# Replacing residues in a nanobody against matrix metalloproteinase-19

The target was matrix metalloproteinase-19 from Schizaphis graminum: MDYGFPHFVNKVDAVMIHGIPQITYLFSGEYFWVYDDQHKLLLQRHRSIKEHFKGVKTPIDDVLTWKSGDTYFFTGNQYWKFNHKHNTTENGYPKNAAEFLLGCNP

The starting nanobody, numbered sequentially rather than by an antibody scheme, was: QVQLQESGGGLVQPGGSLRLSCAASGSLSDFYWFGWYRQAPGKQRELVAAIYNNGSTNYADSVKGRFTISRDNAKNTVYLQMNSLKPEDTAVYYCTAFHLLDIRYYWGQGTQVTVSS

Computed backbone of the complex, before any changes:
Amino acid sequence: MDYGFPHFVNKVDAVMIHGIPQITYLFSGEYFWVYDDQHKLLLQRHRSIKEHFKGVKTPIDDVLTWKSGDTYFFTGNQYWKFNHKHNTTENGYPKNAAEFLLGCNP
Amino acid sequence: QVQLQESGGGLVQPGGSLRLSCAASGSLSDFYWFGWYRQAPGKQRELVAAIYNNGSTNYADSVKGRFTISRDNAKNTVYLQMNSLKPEDTAVYYCTAFHLLDIRYYWGQGTQVTVSS
Repeated sequence: MDYGFPHFVNKVDAVMIHGIPQITYLFSGEYFWVYDDQHKLLLQRHRSIKEHFKGVKTPIDDVLTWKSGDTYFFTGNQYWKFNHKHNTTENGYPKNAAEFLLGCNP
Repeated sequence: QVQLQESGGGLVQPGGSLRLSCAASGSLSDFYWFGWYRQAPGKQRELVAAIYNNGSTNYADSVKGRFTISRDNAKNTVYLQMNSLKPEDTAVYYCTAFHLLDIRYYWGQGTQVTVSS
């Protein structure tokens, strides 16, 4: 049950909240939507993940923002670190998702 | 190609005022919002003020009542009026904006503001 999500998206695969002021990105299938939850405004609809988030594999299983502020995309058993400045995945990815859990030990 | 250019920084005494300008290459309506960030030496960058395309504004608590963000669509320029300046306001101030169709943030190169007696 996705309270606060726009009703125009039937299935949300993942959500990313990024930036200040915050912007919400809803991922579904091969596409994403850009939403401002504070003002209840849909800013962009039905945009291609592959064209905008270069290197990310779809459908996305999850998106995490780590303590460092870094963003990671997960699809299948793989993950990618994402570079927001260039809108592309960083070199040296994908990596096995189990490596992320092992690399996150305090 | 989107470009943001700041101007208006400088040295000012405590209690003084400065007005920063950010000129955008293109129509302000291409952007969902404009903002001013600042970064003091040894500190993390912080949002100071933002103005949305509908005219609504948002301010950091540390500057409320002293700073005012505004825009002039005819000049494609966003302003930050800084009054009652304090030494704590000393920082490099960056203009930033979120472009609707590009779905990305753009940044200027920054302008130095120094508040010192």

All structures and effects described here were computed predictions, not measurements.

Design 1 had tyrosine in place of the binder's Phe98, a CDR3 residue that rested against target Ile23. The predicted effect on binding was about neutral, and the starting sequence remained the reference. The ring still met Ile23 and its new hydroxyl hydrogen-bonded to target Tyr25, but binder Leu101 lost its backbone bond to target Arg47. The two changes may have cancelled out.

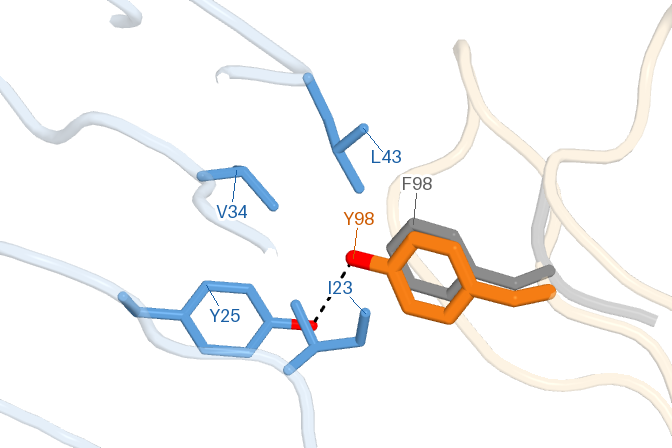
Tyrosine (orange) in place of binder Phe98 (gray), with target Ile23, Tyr25, Val34 and Leu43 in blue. Here and below, any dashes link polar atoms that lie close in one sampled model; a bond that most other predictions lack is treated as absent in the text.

Design 2 put glutamate in place of Leu100, tyrosine in place of Leu101 and valine in place of Ile103, all in CDR3. The leucine backbones had hydrogen-bonded to target Gln44 and Arg47, respectively. Ile103 had nestled among target Tyr25, Phe32, Val34, Gln44, Arg47 and His52, its backbone bonding to His52. The variant showed a loss of predicted affinity. It could not be placed reliably on the target, so no contacts explained the loss.

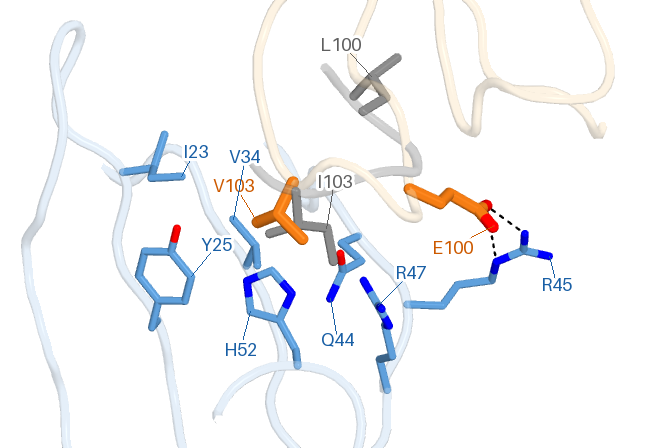
Valine in place of Ile103 and glutamate in place of Leu100, near target Tyr25, Gln44 and Arg47.

Design 3 had phenylalanine in place of Leu101, whose backbone bonded to target Arg47. For this binder, the replacement was predicted to be roughly binding-neutral, and it was not kept. The bond survived, suggesting that the main chain mattered more here than the side chain.

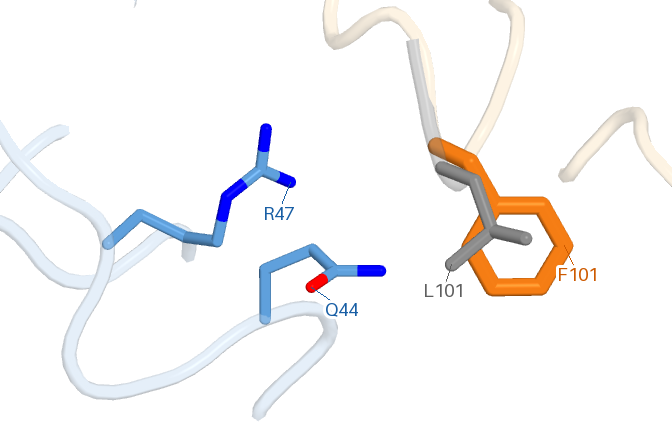
Phenylalanine in place of Leu101, beside target Gln44 and Arg47.

Design 4 combined arginine in place of Asn53 in CDR2 with leucine in place of Ile103 and phenylalanine in place of Tyr105 in CDR3. Asn53 had lacked a consistent partner, Ile103 had covered the patch around target Phe32, and Tyr105 had touched target Gly19 and bonded to the Pro21 backbone. The complex was predicted to form less readily. Arg53 found no stable partner either. Leu103 lost target His52 and met Tyr25 through a backbone bond, while Phe105 lay against target His18, Gly19 and Ile23 without the Pro21 bond. Binder Leu100 also lost its bond to target Gln44, so the loop may have shifted unfavorably.

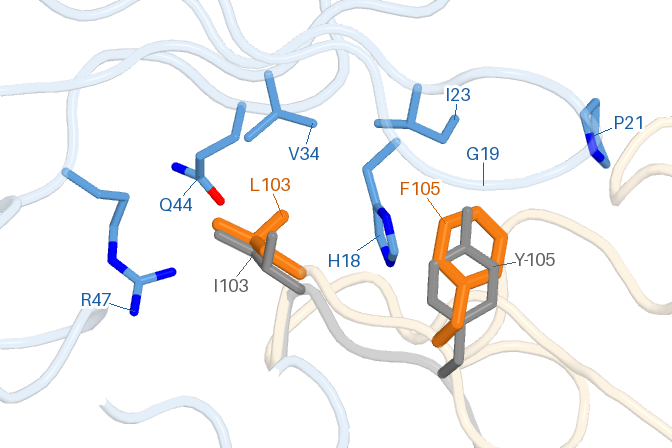
Leucine in place of Ile103 and phenylalanine in place of Tyr105, near target His18, Pro21 and Val34.

Design 5 had phenylalanine in place of Tyr52, a CDR2 residue lying against target His39. The effect on predicted binding was favorable, and this became the reference. Phe52 touched both target Pro21 and His39, while binder Ser56 and Asn58 gained hydrogen bonds to target His39 and Gln38, respectively. Removing the hydroxyl probably let CDR2 settle more snugly against these target loops.

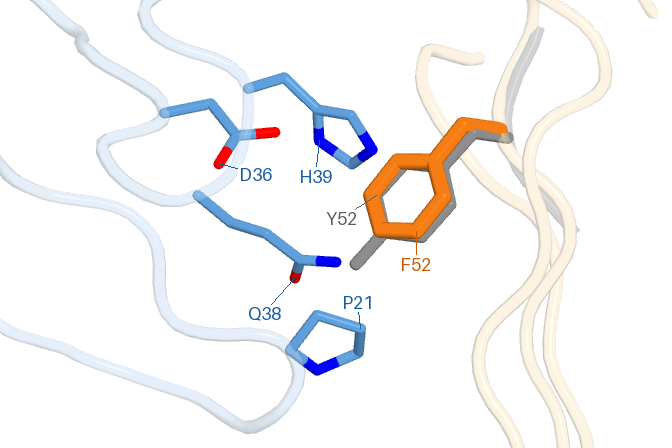
Phenylalanine in place of Tyr52, with target Pro21, Gln38 and His39.

Design 6 carried leucine in place of Phe52, tyrosine in place of Phe98 and tyrosine in place of CDR3's Arg104. Phe52 had touched target Pro21 and His39, Phe98 had met target Ile23, and Arg104 had bonded to the target Lys85 backbone. Predicted affinity fell sharply, and no dependable binding geometry emerged. Since Tyr98 alone had been tolerated earlier, the other replacements or the combination seemed likelier causes.

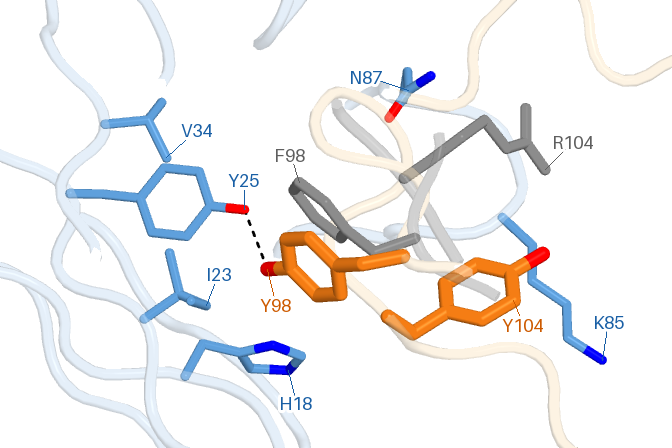
Tyrosines in place of Phe98 and Arg104, near target Ile23, Lys85 and Asn87.

Design 7 put methionine in place of Asn58, glutamate in place of Phe98 and glutamine in place of Tyr105. Their respective target partners had been Gln38, Ile23 and the Pro21 backbone. For this binder, the set was predicted to hinder binding severely. The modelled arrangement was uncertain, though a charge beside nonpolar Ile23 was one plausible cost.

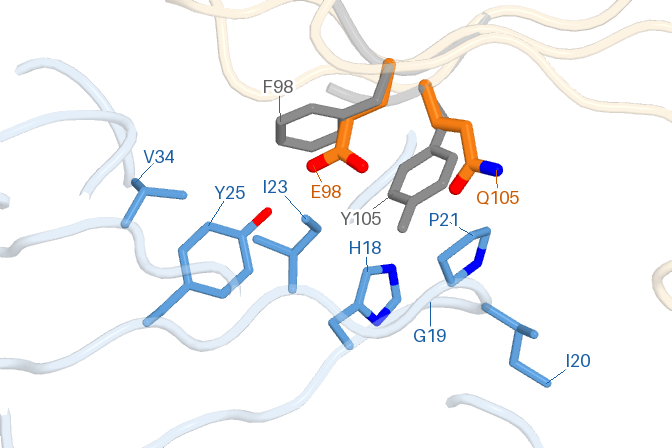
Glutamine in place of Tyr105 and glutamate in place of Phe98, overlaid on the earlier pose near target Pro21 and Ile23.

Design 8 had phenylalanine in place of Tyr32 in CDR1. The tyrosine had sat against target Ile23, Asp36, Leu41 and Leu43 and hydrogen-bonded to Asp36. The complex was expected to form far less readily, and the binder no longer had a well-defined position. Only a hydroxyl had been removed, which suggested that its bond to the Asp36 carboxylate anchored the interface.

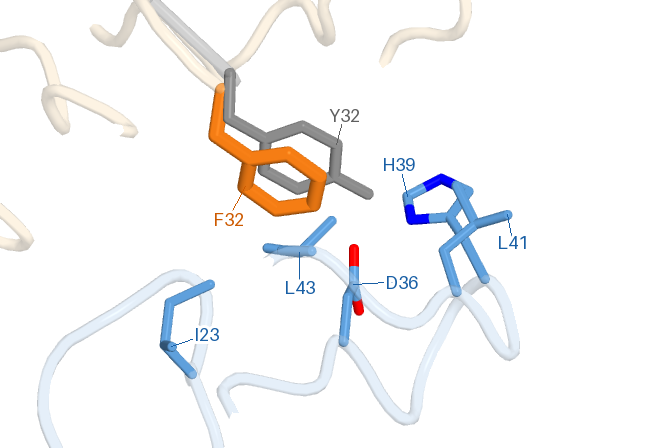
Phenylalanine in place of Tyr32, overlaid on the earlier pose near target Asp36, Leu41 and Leu43.

Design 9 had valine in place of Leu100, whose backbone bonded to target Gln44. The computed effect on binding was strongly detrimental. Val100 touched Gln44, but the hydrogen bond was gone. Valine branches right next to the main chain and may have disfavored the backbone shape that this bond required.

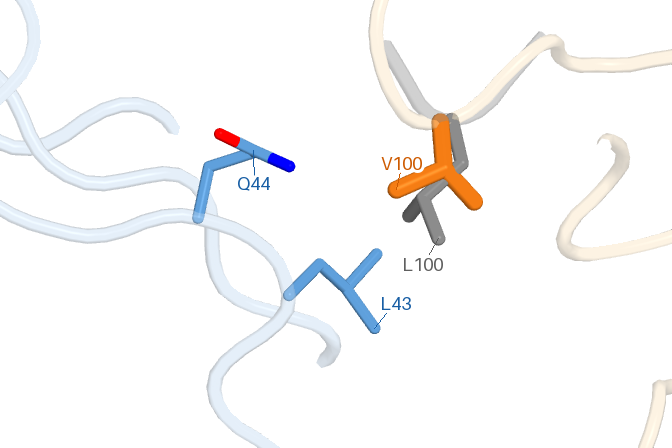
Valine in place of Leu100, beside target Leu43 and Gln44.

Design 10 brought lysine in place of Ser56, leucine in place of Phe98 and phenylalanine in place of Leu100. The old residues had engaged target His39, Ile23 and Gln44, respectively. The result was a large loss of predicted affinity. Without a trustworthy model of the complex, it could not be traced to any one replacement.

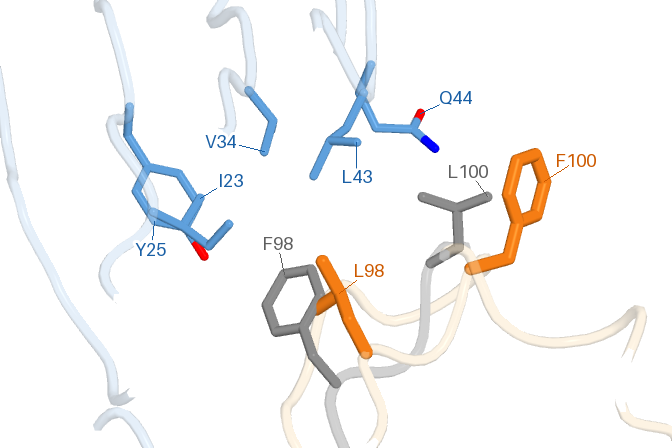
Leucine in place of Phe98 and phenylalanine in place of Leu100, near target Ile23 and Gln44.

Design 11 had glutamine in place of CDR2's Asn54, leucine in place of Ile103 and asparagine in place of Arg104. Asn54 had grazed target His39, Ile103 had covered the target Phe32 patch, and Arg104 had bonded to the target Lys85 backbone. Together the replacements were predicted to help binding, making this the reference. Gln54 lay against His39 and hydrogen-bonded to it, Asn104 bonded to target Asn87 instead of Lys85, and Leu103 kept only target Phe32, Val34 and His52. The new polar contacts may have outweighed the narrower packing.

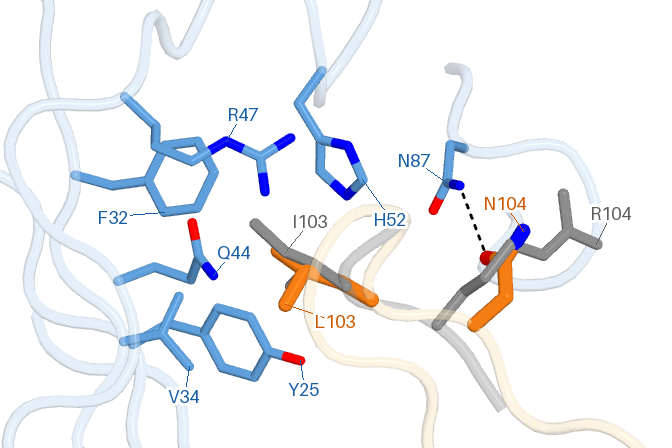
Leucine in place of Ile103 and asparagine in place of Arg104, near target Phe32, Val34, His52 and Asn87.

Design 12 put tyrosine in place of Phe52, serine in place of Gln54 and arginine in place of Asn104. Phe52 had touched target Pro21 and His39, while the other two had bonded to target His39 and Asn87. The complex was predicted to form much less readily, and its geometry was unresolved. Tyr52 and Arg104 had both been accommodated at the start, so the short serine or the changed context may have contributed.

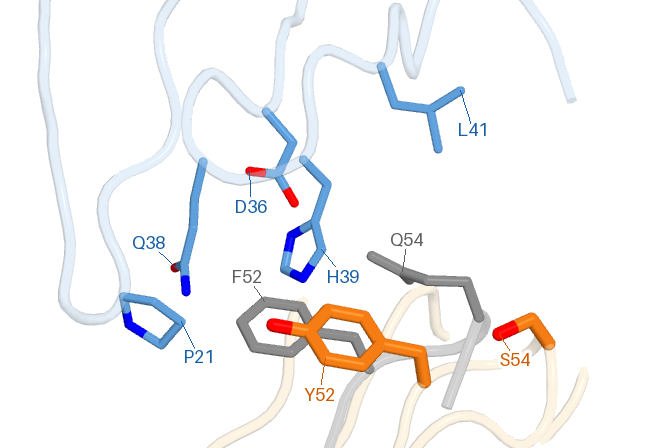
Tyrosine in place of Phe52 and serine in place of Gln54, near target Pro21 and His39.

Design 13 carried histidine in place of Phe52, leucine in place of Gln54 and methionine in place of Phe98. The first two positions had shared target His39, and the third had met target Ile23. The effect on modelled binding was very unfavorable. No reliable placement was found, leaving the loss of both phenyl rings as only a possible explanation.

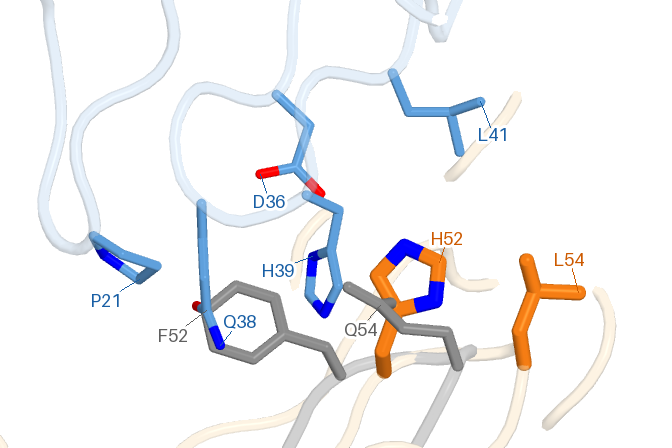
Histidine in place of Phe52 and leucine in place of Gln54, near target Pro21 and His39.

Design 14 had aspartate in place of Ser56, tyrosine in place of Leu100 and asparagine in place of Tyr105. Ser56 had bonded to target His39. By now Leu100 only brushed target Leu43, Gln44 and Arg47, and Tyr105 only skimmed the region around target Gly19. Predicted affinity dropped steeply. The structure was too uncertain to show why, although bulk at position 100 had also accompanied the loss in design 10.

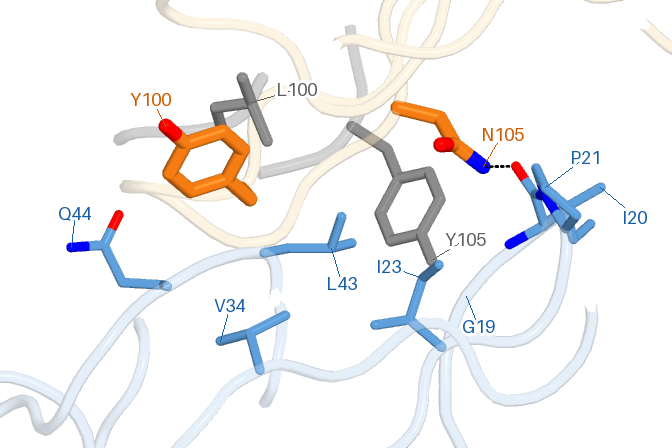
Asparagine in place of Tyr105 and tyrosine in place of Leu100, near target Gly19, Leu43 and Gln44.

Design 15 had proline in place of Asp102, a CDR3 residue in faint contact with target His52 and Asn87. For this binder, proline was predicted to hinder binding greatly, and no convincing complex emerged. Proline restricts the backbone and lacks an amide hydrogen, so it may have distorted the loop that presented the neighboring residues.

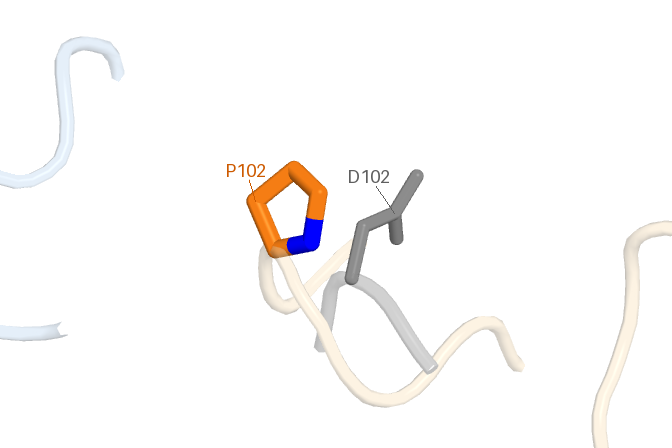
Proline in place of Asp102, with no target residue near enough to draw.

Design 16 combined glutamine in place of Tyr32, lysine in place of Asn58 and leucine in place of Phe98. Tyr32 had bonded to target Asp36, Asn58 had bonded to target Gln38, and both aromatic rings had touched target Ile23. The complex was expected to form far less readily. Its contacts could not be assigned, but design 8 suggested that losing Tyr32 could have been enough.

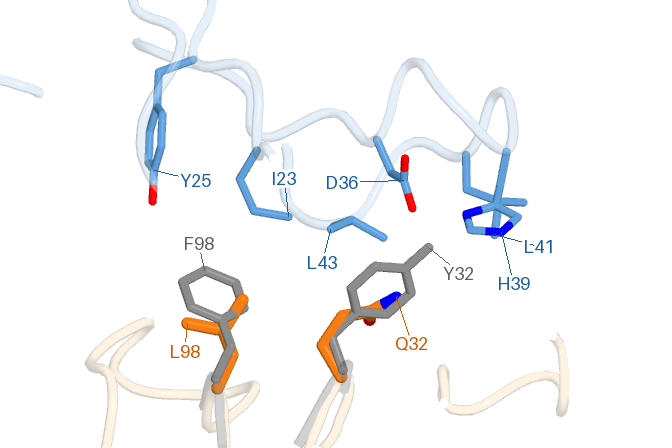
Glutamine in place of Tyr32 and leucine in place of Phe98, overlaid on the earlier pose near target Ile23 and Asp36.

Design 17 put valine in place of Gln54, serine in place of Leu100 and histidine in place of Tyr105. Gln54 had bonded to target His39, while the others had made glancing contacts around target Gln44 and Gly19. The predicted effect on binding was favorable, and this became the reference. Val54 touched His39 without a hydrogen bond, and His105 merely grazed target His18 and Gly19. Ser100 met target Leu43 and restored the backbone bond to Gln44. Its small side chain may have let the loop approach more closely, though no replacement was tested alone.

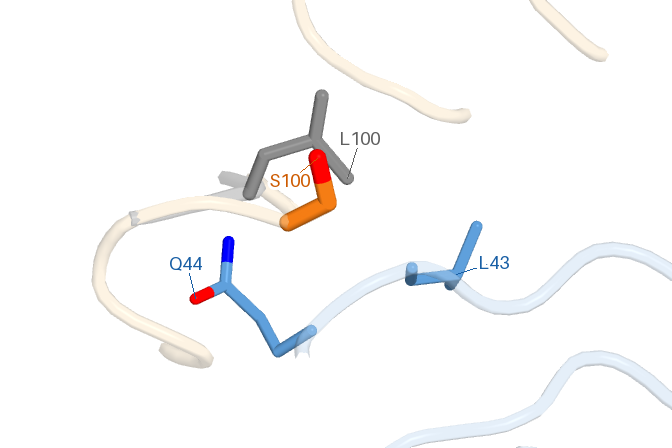
Serine in place of Leu100, beside target Leu43 and Gln44.

Design 18 had tyrosine in place of Val54, which rested on target His39. The variant showed a large loss of predicted affinity and could not be positioned with confidence. Asparagine, glutamine and valine had all been accommodated here, so the ring was perhaps too bulky.

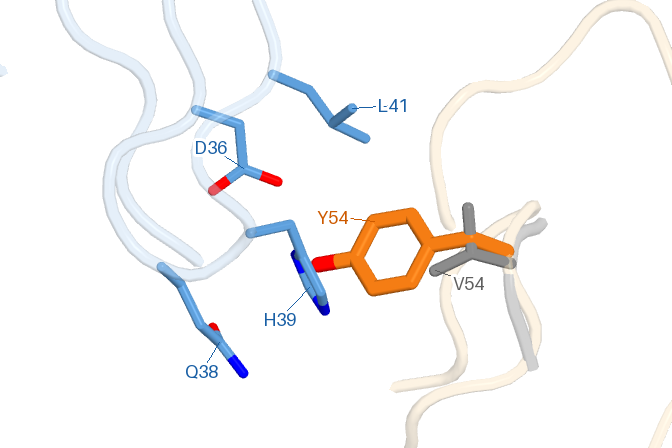
Tyrosine in place of Val54, overlaid on the earlier pose near target Gln38, His39 and Leu41.

Design 17 was the best overall, with a confidently modelled interface and far better predicted binding than the start. It carried Phe52, Val54, Ser100, Leu103, Asn104 and His105: QVQLQESGGGLVQPGGSLRLSCAASGSLSDFYWFGWYRQAPGKQRELVAAIFNVGSTNYADSVKGRFTISRDNAKNTVYLQMNSLKPEDTAVYYCTAFHSLDLNHYWGQGTQVTVSS

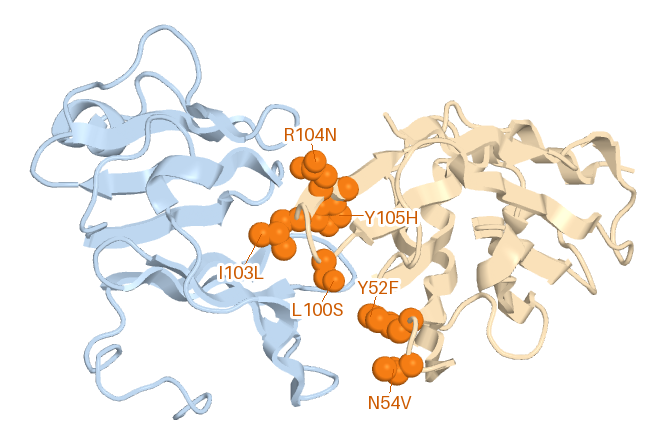
The final complex, with the target pale blue, the binder pale orange and side chains differing from the start as orange spheres.

The predictions favored a binder that covered the target's nonpolar patches and placed hydrogen bonds beside them. The clearest preferences were tyrosine at binder position 32, bonding to target Asp36, and phenylalanine at 52, against target Pro21 and His39. Binder Trp33, Tyr37, Leu47 and Ala50 covered target Ile20 and Pro21, an aromatic ring at 98 met target Ile23, and an aliphatic side chain at 103 lay against target Phe32, Val34 and His52. Small, neutral polar residues at binder positions 56, 58 and 104 bonded to target His39, Gln38 and Asn87, while the backbone at 100 and 101 held target Gln44 and Arg47.

The favored design also had compact residues at 54 and 100, although these arrived as part of a group. Single replacements argued against removing the binder's Tyr32 hydroxyl, and against valine at 100, proline at 102 or tyrosine at 54.